The target is the bacterial Nudix hydrolase DR_0079.

Target sequence: MELFDLYDDERNFTGETIERGKPLPENRYHLVIHICIFGSDGKMLIQQRQPFKKGFPDKWDISVGGSAVAGENSRQAASRELYEELGISHDFSHDRPMLTVHFERGFDDVYVIHKDIPISELKLQPEEVQAAKWADRDEIYSLIDSGAFIPYYKSFIDMLFNYRIKRGNFSKE

Starting minibinder: SPPGNSPRAREYAAELLAMDPDDGYKPYKLMQKMSSDDLRDTIATLADDDGEHAKHLKQTMSIELAQRAAQ

This is the structural model for those sequences.
Amino acid sequence: MELFDLYDDERNFTGETIERGKPLPENRYHLVIHICIFGSDGKMLIQQRQPFKKGFPDKWDISVGGSAVAGENSRQAASRELYEELGISHDFSHDRPMLTVHFERGFDDVYVIHKDIPISELKLQPEEVQAAKWADRDEIYSLIDSGAFIPYYKSFIDMLFNYRIKRGNFSKE
Amino acid sequence: SPPGNSPRAREYAAELLAMDPDDGYKPYKLMQKMSSDDLRDTIATLADDDGEHAKHLKQTMSIELAQRAAQ
Repeated sequence: MELFDLYDDERNFTGETIERGKPLPENRYHLVIHICIFGSDGKMLIQQRQPFKKGFPDKWDISVGGSAVAGENSRQAASRELYEELGISHDFSHDRPMLTVHFERGFDDVYVIHKDIPISELKLQPEEVQAAKWADRDEIYSLIDSGAFIPYYKSFIDMLFNYRIKRGNFSKE
Repeated sequence: SPPGNSPRAREYAAELLAMDPDDGYKPYKLMQKMSSDDLRDTIATLADDDGEHAKHLKQTMSIELAQRAAQ
């Protein structure tokens, strides 16, 4: 049984936990992480979810995503999920999220990292991931249009690609 | 004629439903070994089961069939 820590609307740890899949109490939030992995050619590593996943089965997604389990902070969750899903080791102790999306049920810390790793060297978690590939922005847009990708806003995908270059919201100094 | 409700389809349905409802991987490995006819017949056998576990199993089998058709 997997437990999640609950936070209040100011992201303070409440000391409460909840089982995965249970509805969150009012004014209680959980922590999710996402990681975008960019190669030196500017492509994003994308993963295809297994057909037996309950949420968005069989669809393509950004590099890594998952919920923080009870006792983890954001960086610990990012490190664990990256290793579990793709077999990639990365030390997040000096990373900050590029952005945090405040969504209905919680906080989604989005990290950007840079790695050149051949697909053949990934160790895909068979319980989570069926395939991985490097994709540019236009390929991801096409997958969204066909319904094969999780239906992120294209503007969100565009923003993630801009973040591979620099931190912040300005295209120029 | 009615959807396939053969003894083999009932056996697959029972086997799948006896698996851990939180484990998608083990049932999927069985589904990959099943023929497309057995997948369709098993989905039909579960058609009236509206429980969350049966819904998830039917979803996974339907995706496996769709993937086979796309190859």

All structures and binding outcomes here are computer predictions, not measurements.

## Ile63→Phe

Is Ile63→Phe likely to strengthen the minibinder's hold? No, it probably weakens it greatly. Ile63, on the binder's fourth helix, nestles against target Pro51, Pro57 and Asp58. With phenylalanine, no reliable complex emerges, perhaps because the rigid ring is too bulky here. The starting design remains the incumbent.

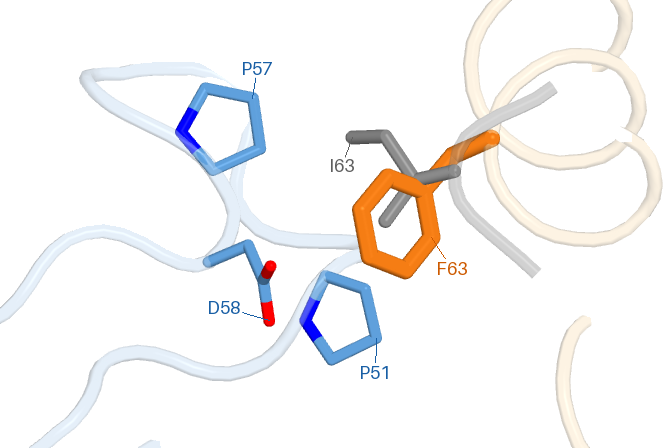
Ile63→Phe beside target Pro51, Pro57 and Asp58, with the old side chain gray, the new one orange and target residues blue. In every panel, a dashed line is a polar contact in that particular model; only those that persist from model to model count as bonds in the text.

## Gly24→Pro/Gln67→Lys

How would you characterise the impact of Gly24→Pro/Gln67→Lys on the bound state? It is predicted to be stabilised, and both mutations carry forward. On the binder's second helix, Gly24 only grazes target Phe52, whereas proline rests against it. On the fourth, lysine replaces a hydrogen bond to target Asp58 with packing and a salt bridge. Either mutation could explain the gain, which comes despite binder Asp22 losing its salt bridge to target Lys54.

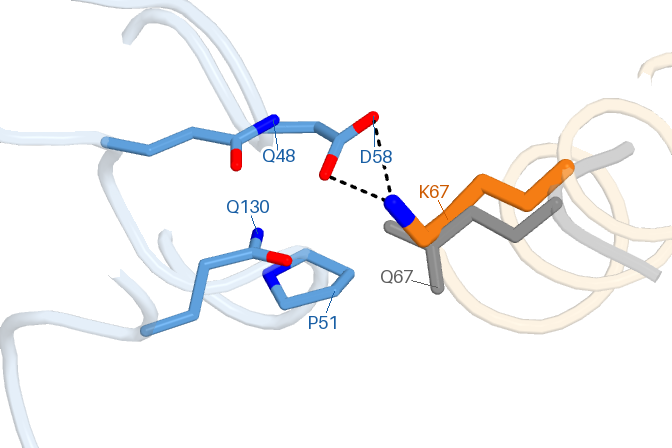
Gln67→Lys with target Gln48, Pro51, Asp58 and Gln130.

## Ile63→Met/Glu64→Ile

Would the Ile63→Met/Glu64→Ile variant lose grip on the target? Yes, its predicted grip loosens, so the incumbent stays. Methionine meets the same target residues as isoleucine, Pro51, Pro57 and Asp58, while binder position 64 has no lasting contact either way. The contacts leave this loss unexplained.

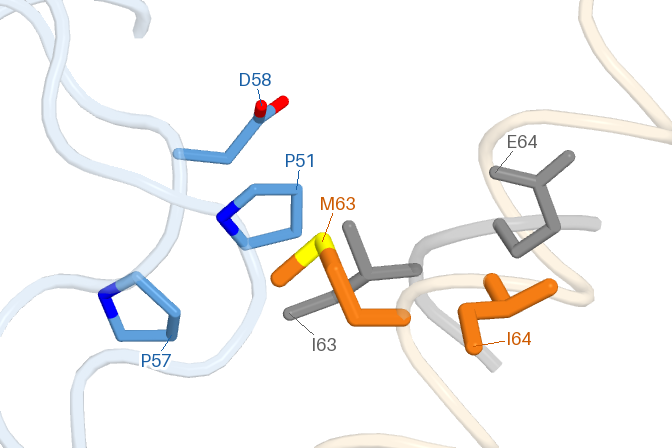
Ile63→Met/Glu64→Ile near target Pro51, Pro57 and Asp58.

## Tyr25→Glu/Gln59→Arg

If the binder carried Tyr25→Glu/Gln59→Arg, would binding get stronger? No, it is expected to weaken, and the pair is dropped. Binder Tyr25 lies against target Phe52 and Pro126. Glutamate keeps only Phe52 and brings a negative charge near target Glu127. That repulsion may outweigh the gains at binder position 59, where arginine hydrogen-bonds to the target's Lys54 backbone and leans on Pro57, residues that glutamine only brushes.

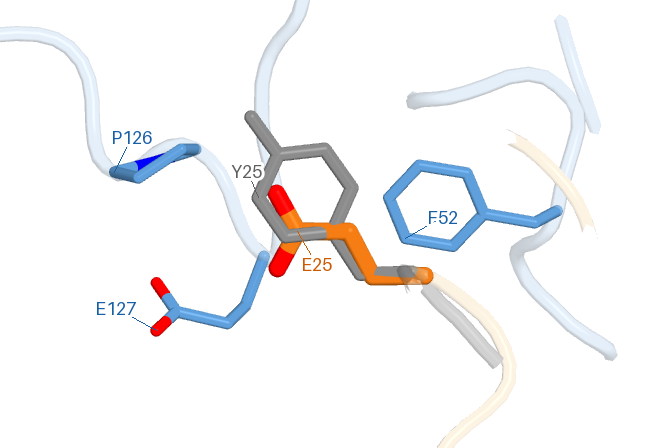
Tyr25→Glu with target Phe52, Pro126 and Glu127.

## Tyr25→Lys/Lys67→Ser

Is Tyr25→Lys/Lys67→Ser likely to strengthen binding? No, it probably weakens it sharply, and the incumbent stands. No trustworthy bound arrangement is found. The binder gives up the ring that covers target Phe52 and Pro126, and a short, neutral serine cannot form a salt bridge with target Asp58. Either loss could be responsible.

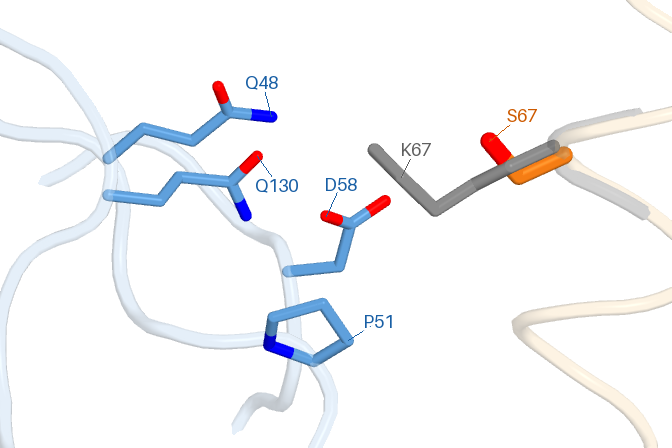
Lys67→Ser laid onto the incumbent's pose, with target Gln48, Pro51, Asp58 and Gln130.

## Gln59→Val/Lys67→Asn

What does Gln59→Val/Lys67→Asn do to the bound state? It is predicted to be severely destabilised, so neither mutation is kept. The variant's placement is too uncertain to read contacts from. Binder Gln59 has little contact to lose, which casts suspicion on removing the charge facing target Asp58, though the two effects are not separated.

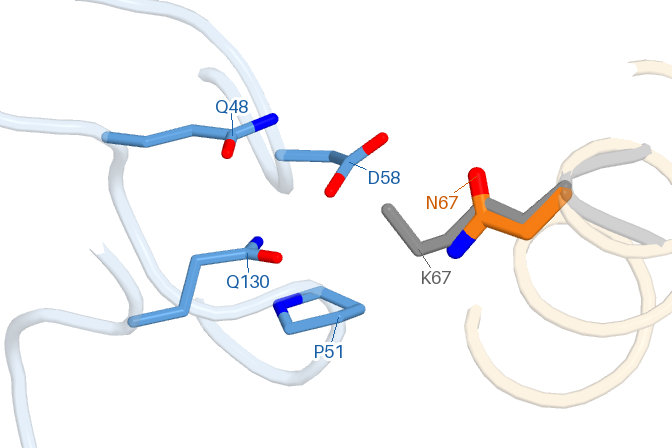
Lys67→Asn laid onto the incumbent's pose, with target Gln48, Pro51, Asp58 and Gln130.

## His56→Tyr/Lys67→Arg

Would a His56→Tyr/Lys67→Arg binder lose its grip? Yes, the modelled grip loosens greatly, and the incumbent remains. Like histidine, tyrosine hydrogen-bonds to the target's Phe52 backbone and touches Lys54. Arginine keeps the salt bridge to target Asp58, adding contact with Pro51 and a hydrogen bond to Gln130. Binder Tyr25 and Gln59 also gain hydrogen bonds to the target backbone. These richer contacts do not account for the decline.

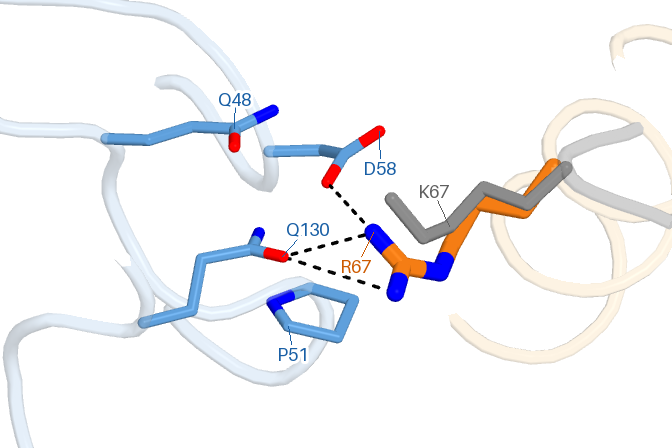
Lys67→Arg with target Gln48, Pro51, Asp58 and Gln130.

## Tyr28→Asn/Lys67→His

Would binding get stronger with Tyr28→Asn/Lys67→His? No, it is computed to be far weaker, and the variant is discarded. It cannot be placed reliably. Binder Tyr28, on the second helix, covers target Pro51 and Phe52, a nonpolar surface that small, polar asparagine probably suits poorly. Histidine, shorter than lysine and mostly uncharged, may also fail to pair with target Asp58.

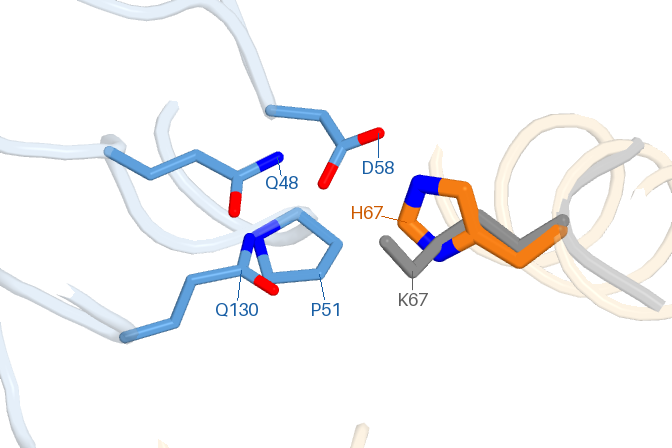
Lys67→His laid onto the incumbent's pose, with target Gln48, Pro51, Asp58 and Gln130.

## Tyr25→Met

Is Tyr25→Met likely to strengthen binding? Yes, likely, and this variant becomes the incumbent. Methionine keeps tyrosine's contacts with target Phe52 and Pro126 and also reaches Glu127. Binder Gln59 now hydrogen-bonds to the backbone of target Lys53 and Lys54. A slimmer, flexible, nonpolar side chain may let both helices settle more snugly.

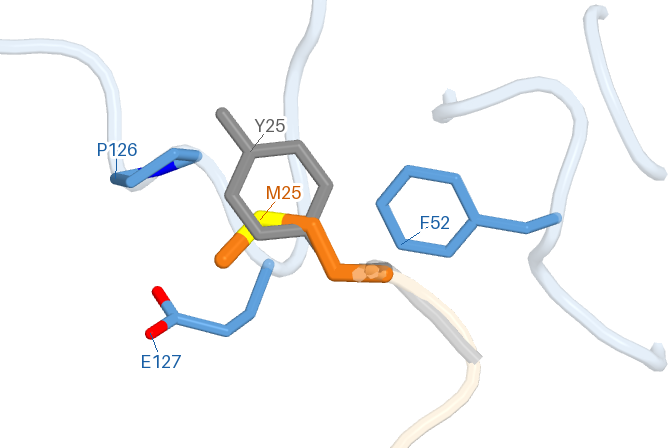
Tyr25→Met with target Phe52, Pro126 and Glu127.

## His56→Gln/Gln59→Val

How does His56→Gln/Gln59→Val affect the bound state? The prediction is strong destabilisation, so the incumbent holds. Glutamine at binder position 56 preserves histidine's contacts with target Phe52 and Lys54. Valine's side chain, however, cannot hydrogen-bond: the links to the target's Lys53 and Lys54 backbone vanish, and it only skims Pro57. Binder Lys67 also loses its packing against target Pro51 and Asp58. Valine is the likelier cause, though not tested alone.

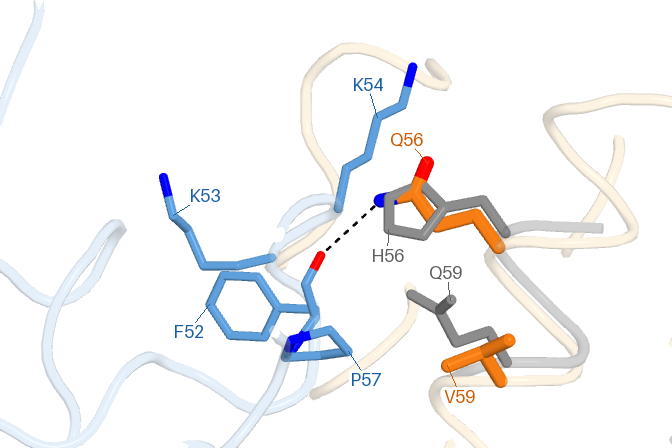
His56→Gln/Gln59→Val with target Phe52, Lys53, Lys54 and Pro57.

## Lys67→Leu

If the Lys67→Leu variant were made, would it lose grip? Yes, a great deal by prediction, so lysine stays. In the incumbent, binder Lys67 lies along target Pro51 and Asp58, forms a salt bridge with Asp58 and hydrogen-bonds to Gln130. Leucine can supply neither polar interaction, and no dependable complex results. This lone mutation suggests that lysine's reach and charged tip matter.

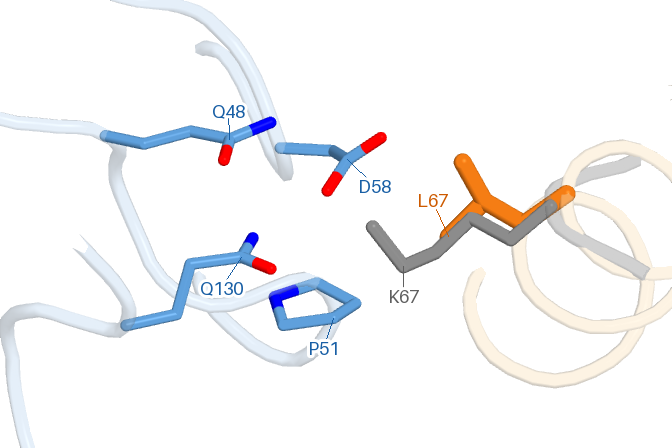
Lys67→Leu laid onto the incumbent's pose, with target Gln48, Pro51, Asp58 and Gln130.

## Met25→Trp/Thr60→Ile

If the binder carried Met25→Trp/Thr60→Ile, would it bind more strongly? No, it is expected to bind much more weakly, and both mutations are dropped. Tryptophan retains target Phe52 and Pro126 but misses Glu127, while isoleucine touches Phe52 as threonine does. Binder Gln59 loses both bonds to the target backbone, and binder Ile63 leaves target Pro51. Added bulk at either position may nudge the binder out of place.

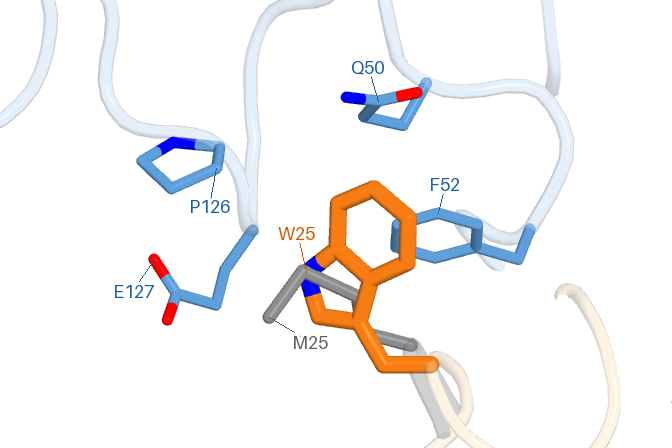
Met25→Trp with target Gln50, Phe52, Pro126 and Glu127.

## His56→Tyr

Is His56→Tyr alone likely to strengthen binding? No, it probably weakens it, and histidine is retained. Tyrosine reproduces the hydrogen bond to the target's Phe52 backbone and the contact with Lys54, but binder Gln59, one helical turn away, loses its bonds to the target's Lys53 and Lys54 backbone. The larger ring may fit this loop less well, which could also have contributed when it was paired with Lys67→Arg.

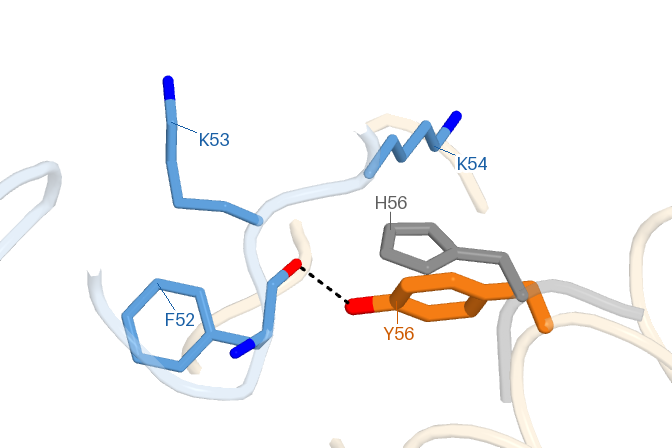
His56→Tyr with target Phe52, Lys53 and Lys54.

## Tyr28→Gln

What is the impact of Tyr28→Gln on the bound state? It is modelled as greatly destabilised, leaving the incumbent in place. No convincing docked arrangement remains. As with asparagine earlier, a polar amide replaces the binder ring covering target Pro51 and Phe52. Here the mutation stands alone, suggesting that this broad packing is central to the interface.

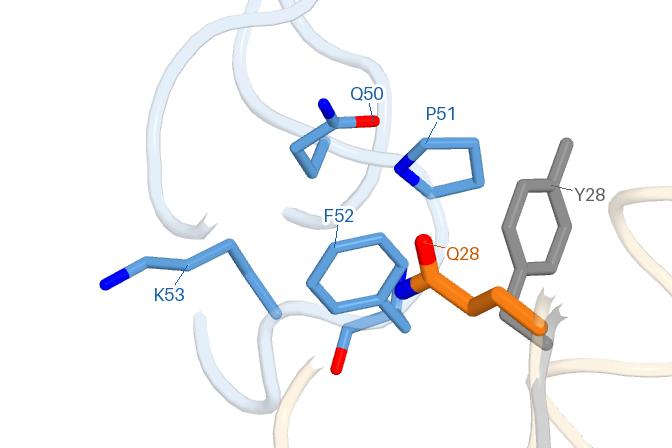
Tyr28→Gln laid onto the incumbent's pose, with target Gln50, Pro51, Phe52 and Lys53.

## Pro24→Tyr/Lys67→Ala

Would the Pro24→Tyr/Lys67→Ala variant lose grip? Yes, its predicted grip is much looser, so it is set aside. Tyrosine keeps proline's contact with target Phe52 and adds Lys54, but alanine keeps none of lysine's contacts with target Pro51, Asp58 and Gln130. Given the leucine result, losing binder Lys67 is the probable cause, and tyrosine's own effect is unknown.

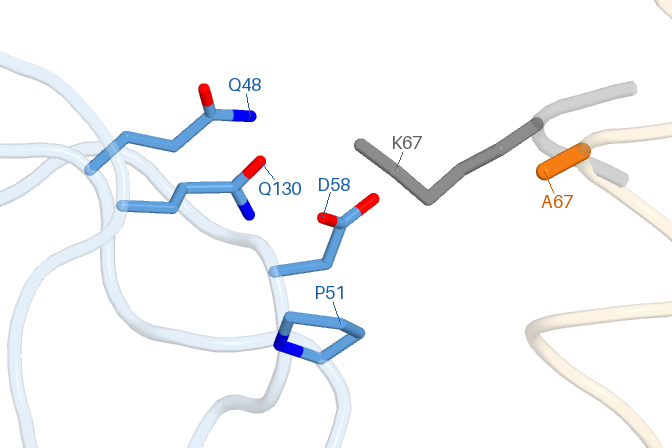
Lys67→Ala with target Gln48, Pro51, Asp58 and Gln130.

## Pro27→Ala/Ile63→Val

If the binder carried Pro27→Ala/Ile63→Val, would binding get stronger? Yes, it is predicted to, and both mutations are kept. Binder position 27 makes no persistent target contact either way, and valine meets target Pro51, Pro57 and Asp58 just as isoleucine does, so contacts do not explain the gain. Alanine may steady the second helix, or the smaller valine may fit more comfortably.

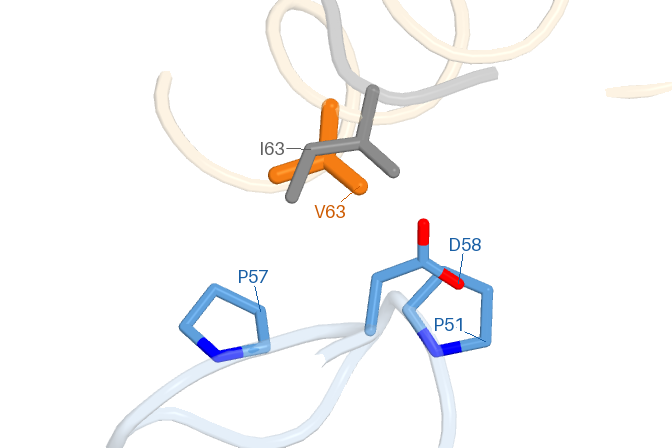
Ile63→Val with target Pro51, Pro57 and Asp58.

## What the target wants

This last variant is the best overall. It carries Gly24→Pro/Tyr25→Met/Pro27→Ala/Ile63→Val/Gln67→Lys and is predicted to bind far better than the starting design.

Final sequence: SPPGNSPRAREYAAELLAMDPDDPMKAYKLMQKMSSDDLRDTIATLADDDGEHAKHLKQTMSVELAKRAAQ

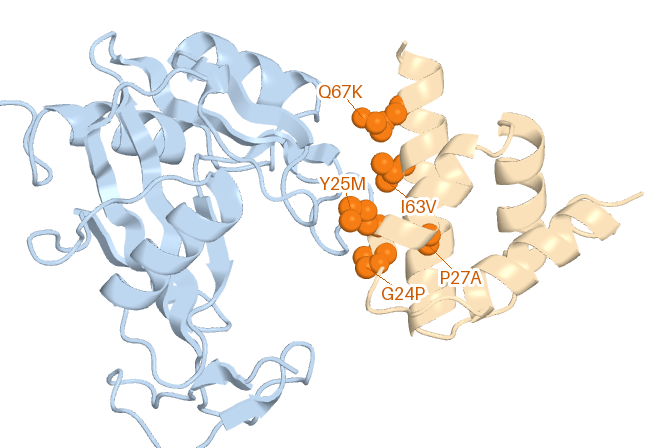
The final complex, with the target pale blue, the binder pale orange and side chains that differ from the start as orange spheres.

The predictions favor enclosing target Phe52 with binder Pro24, Met25, Tyr28 and Thr60. Position 28 appears to need its aromatic ring, which also covers target Pro51. Position 25 does best with flexible, nonpolar methionine extending to target Pro126 and Glu127.

Along the binder's fourth helix, they favor His56 and Gln59 for hydrogen bonds to the target backbone from Phe52 to Lys54, a compact nonpolar residue at 63, and lysine at 67 facing target Asp58 and Gln130. Every variant replacing that lysine fares far worse, even one with arginine, though only leucine is tested alone.

The clearest things to avoid are phenylalanine at binder position 63, tyrosine at 56, a polar amide at 28 and a neutral residue at 67. Evidence from paired mutations also cautions against charge or tryptophan at 25 and valine at 59.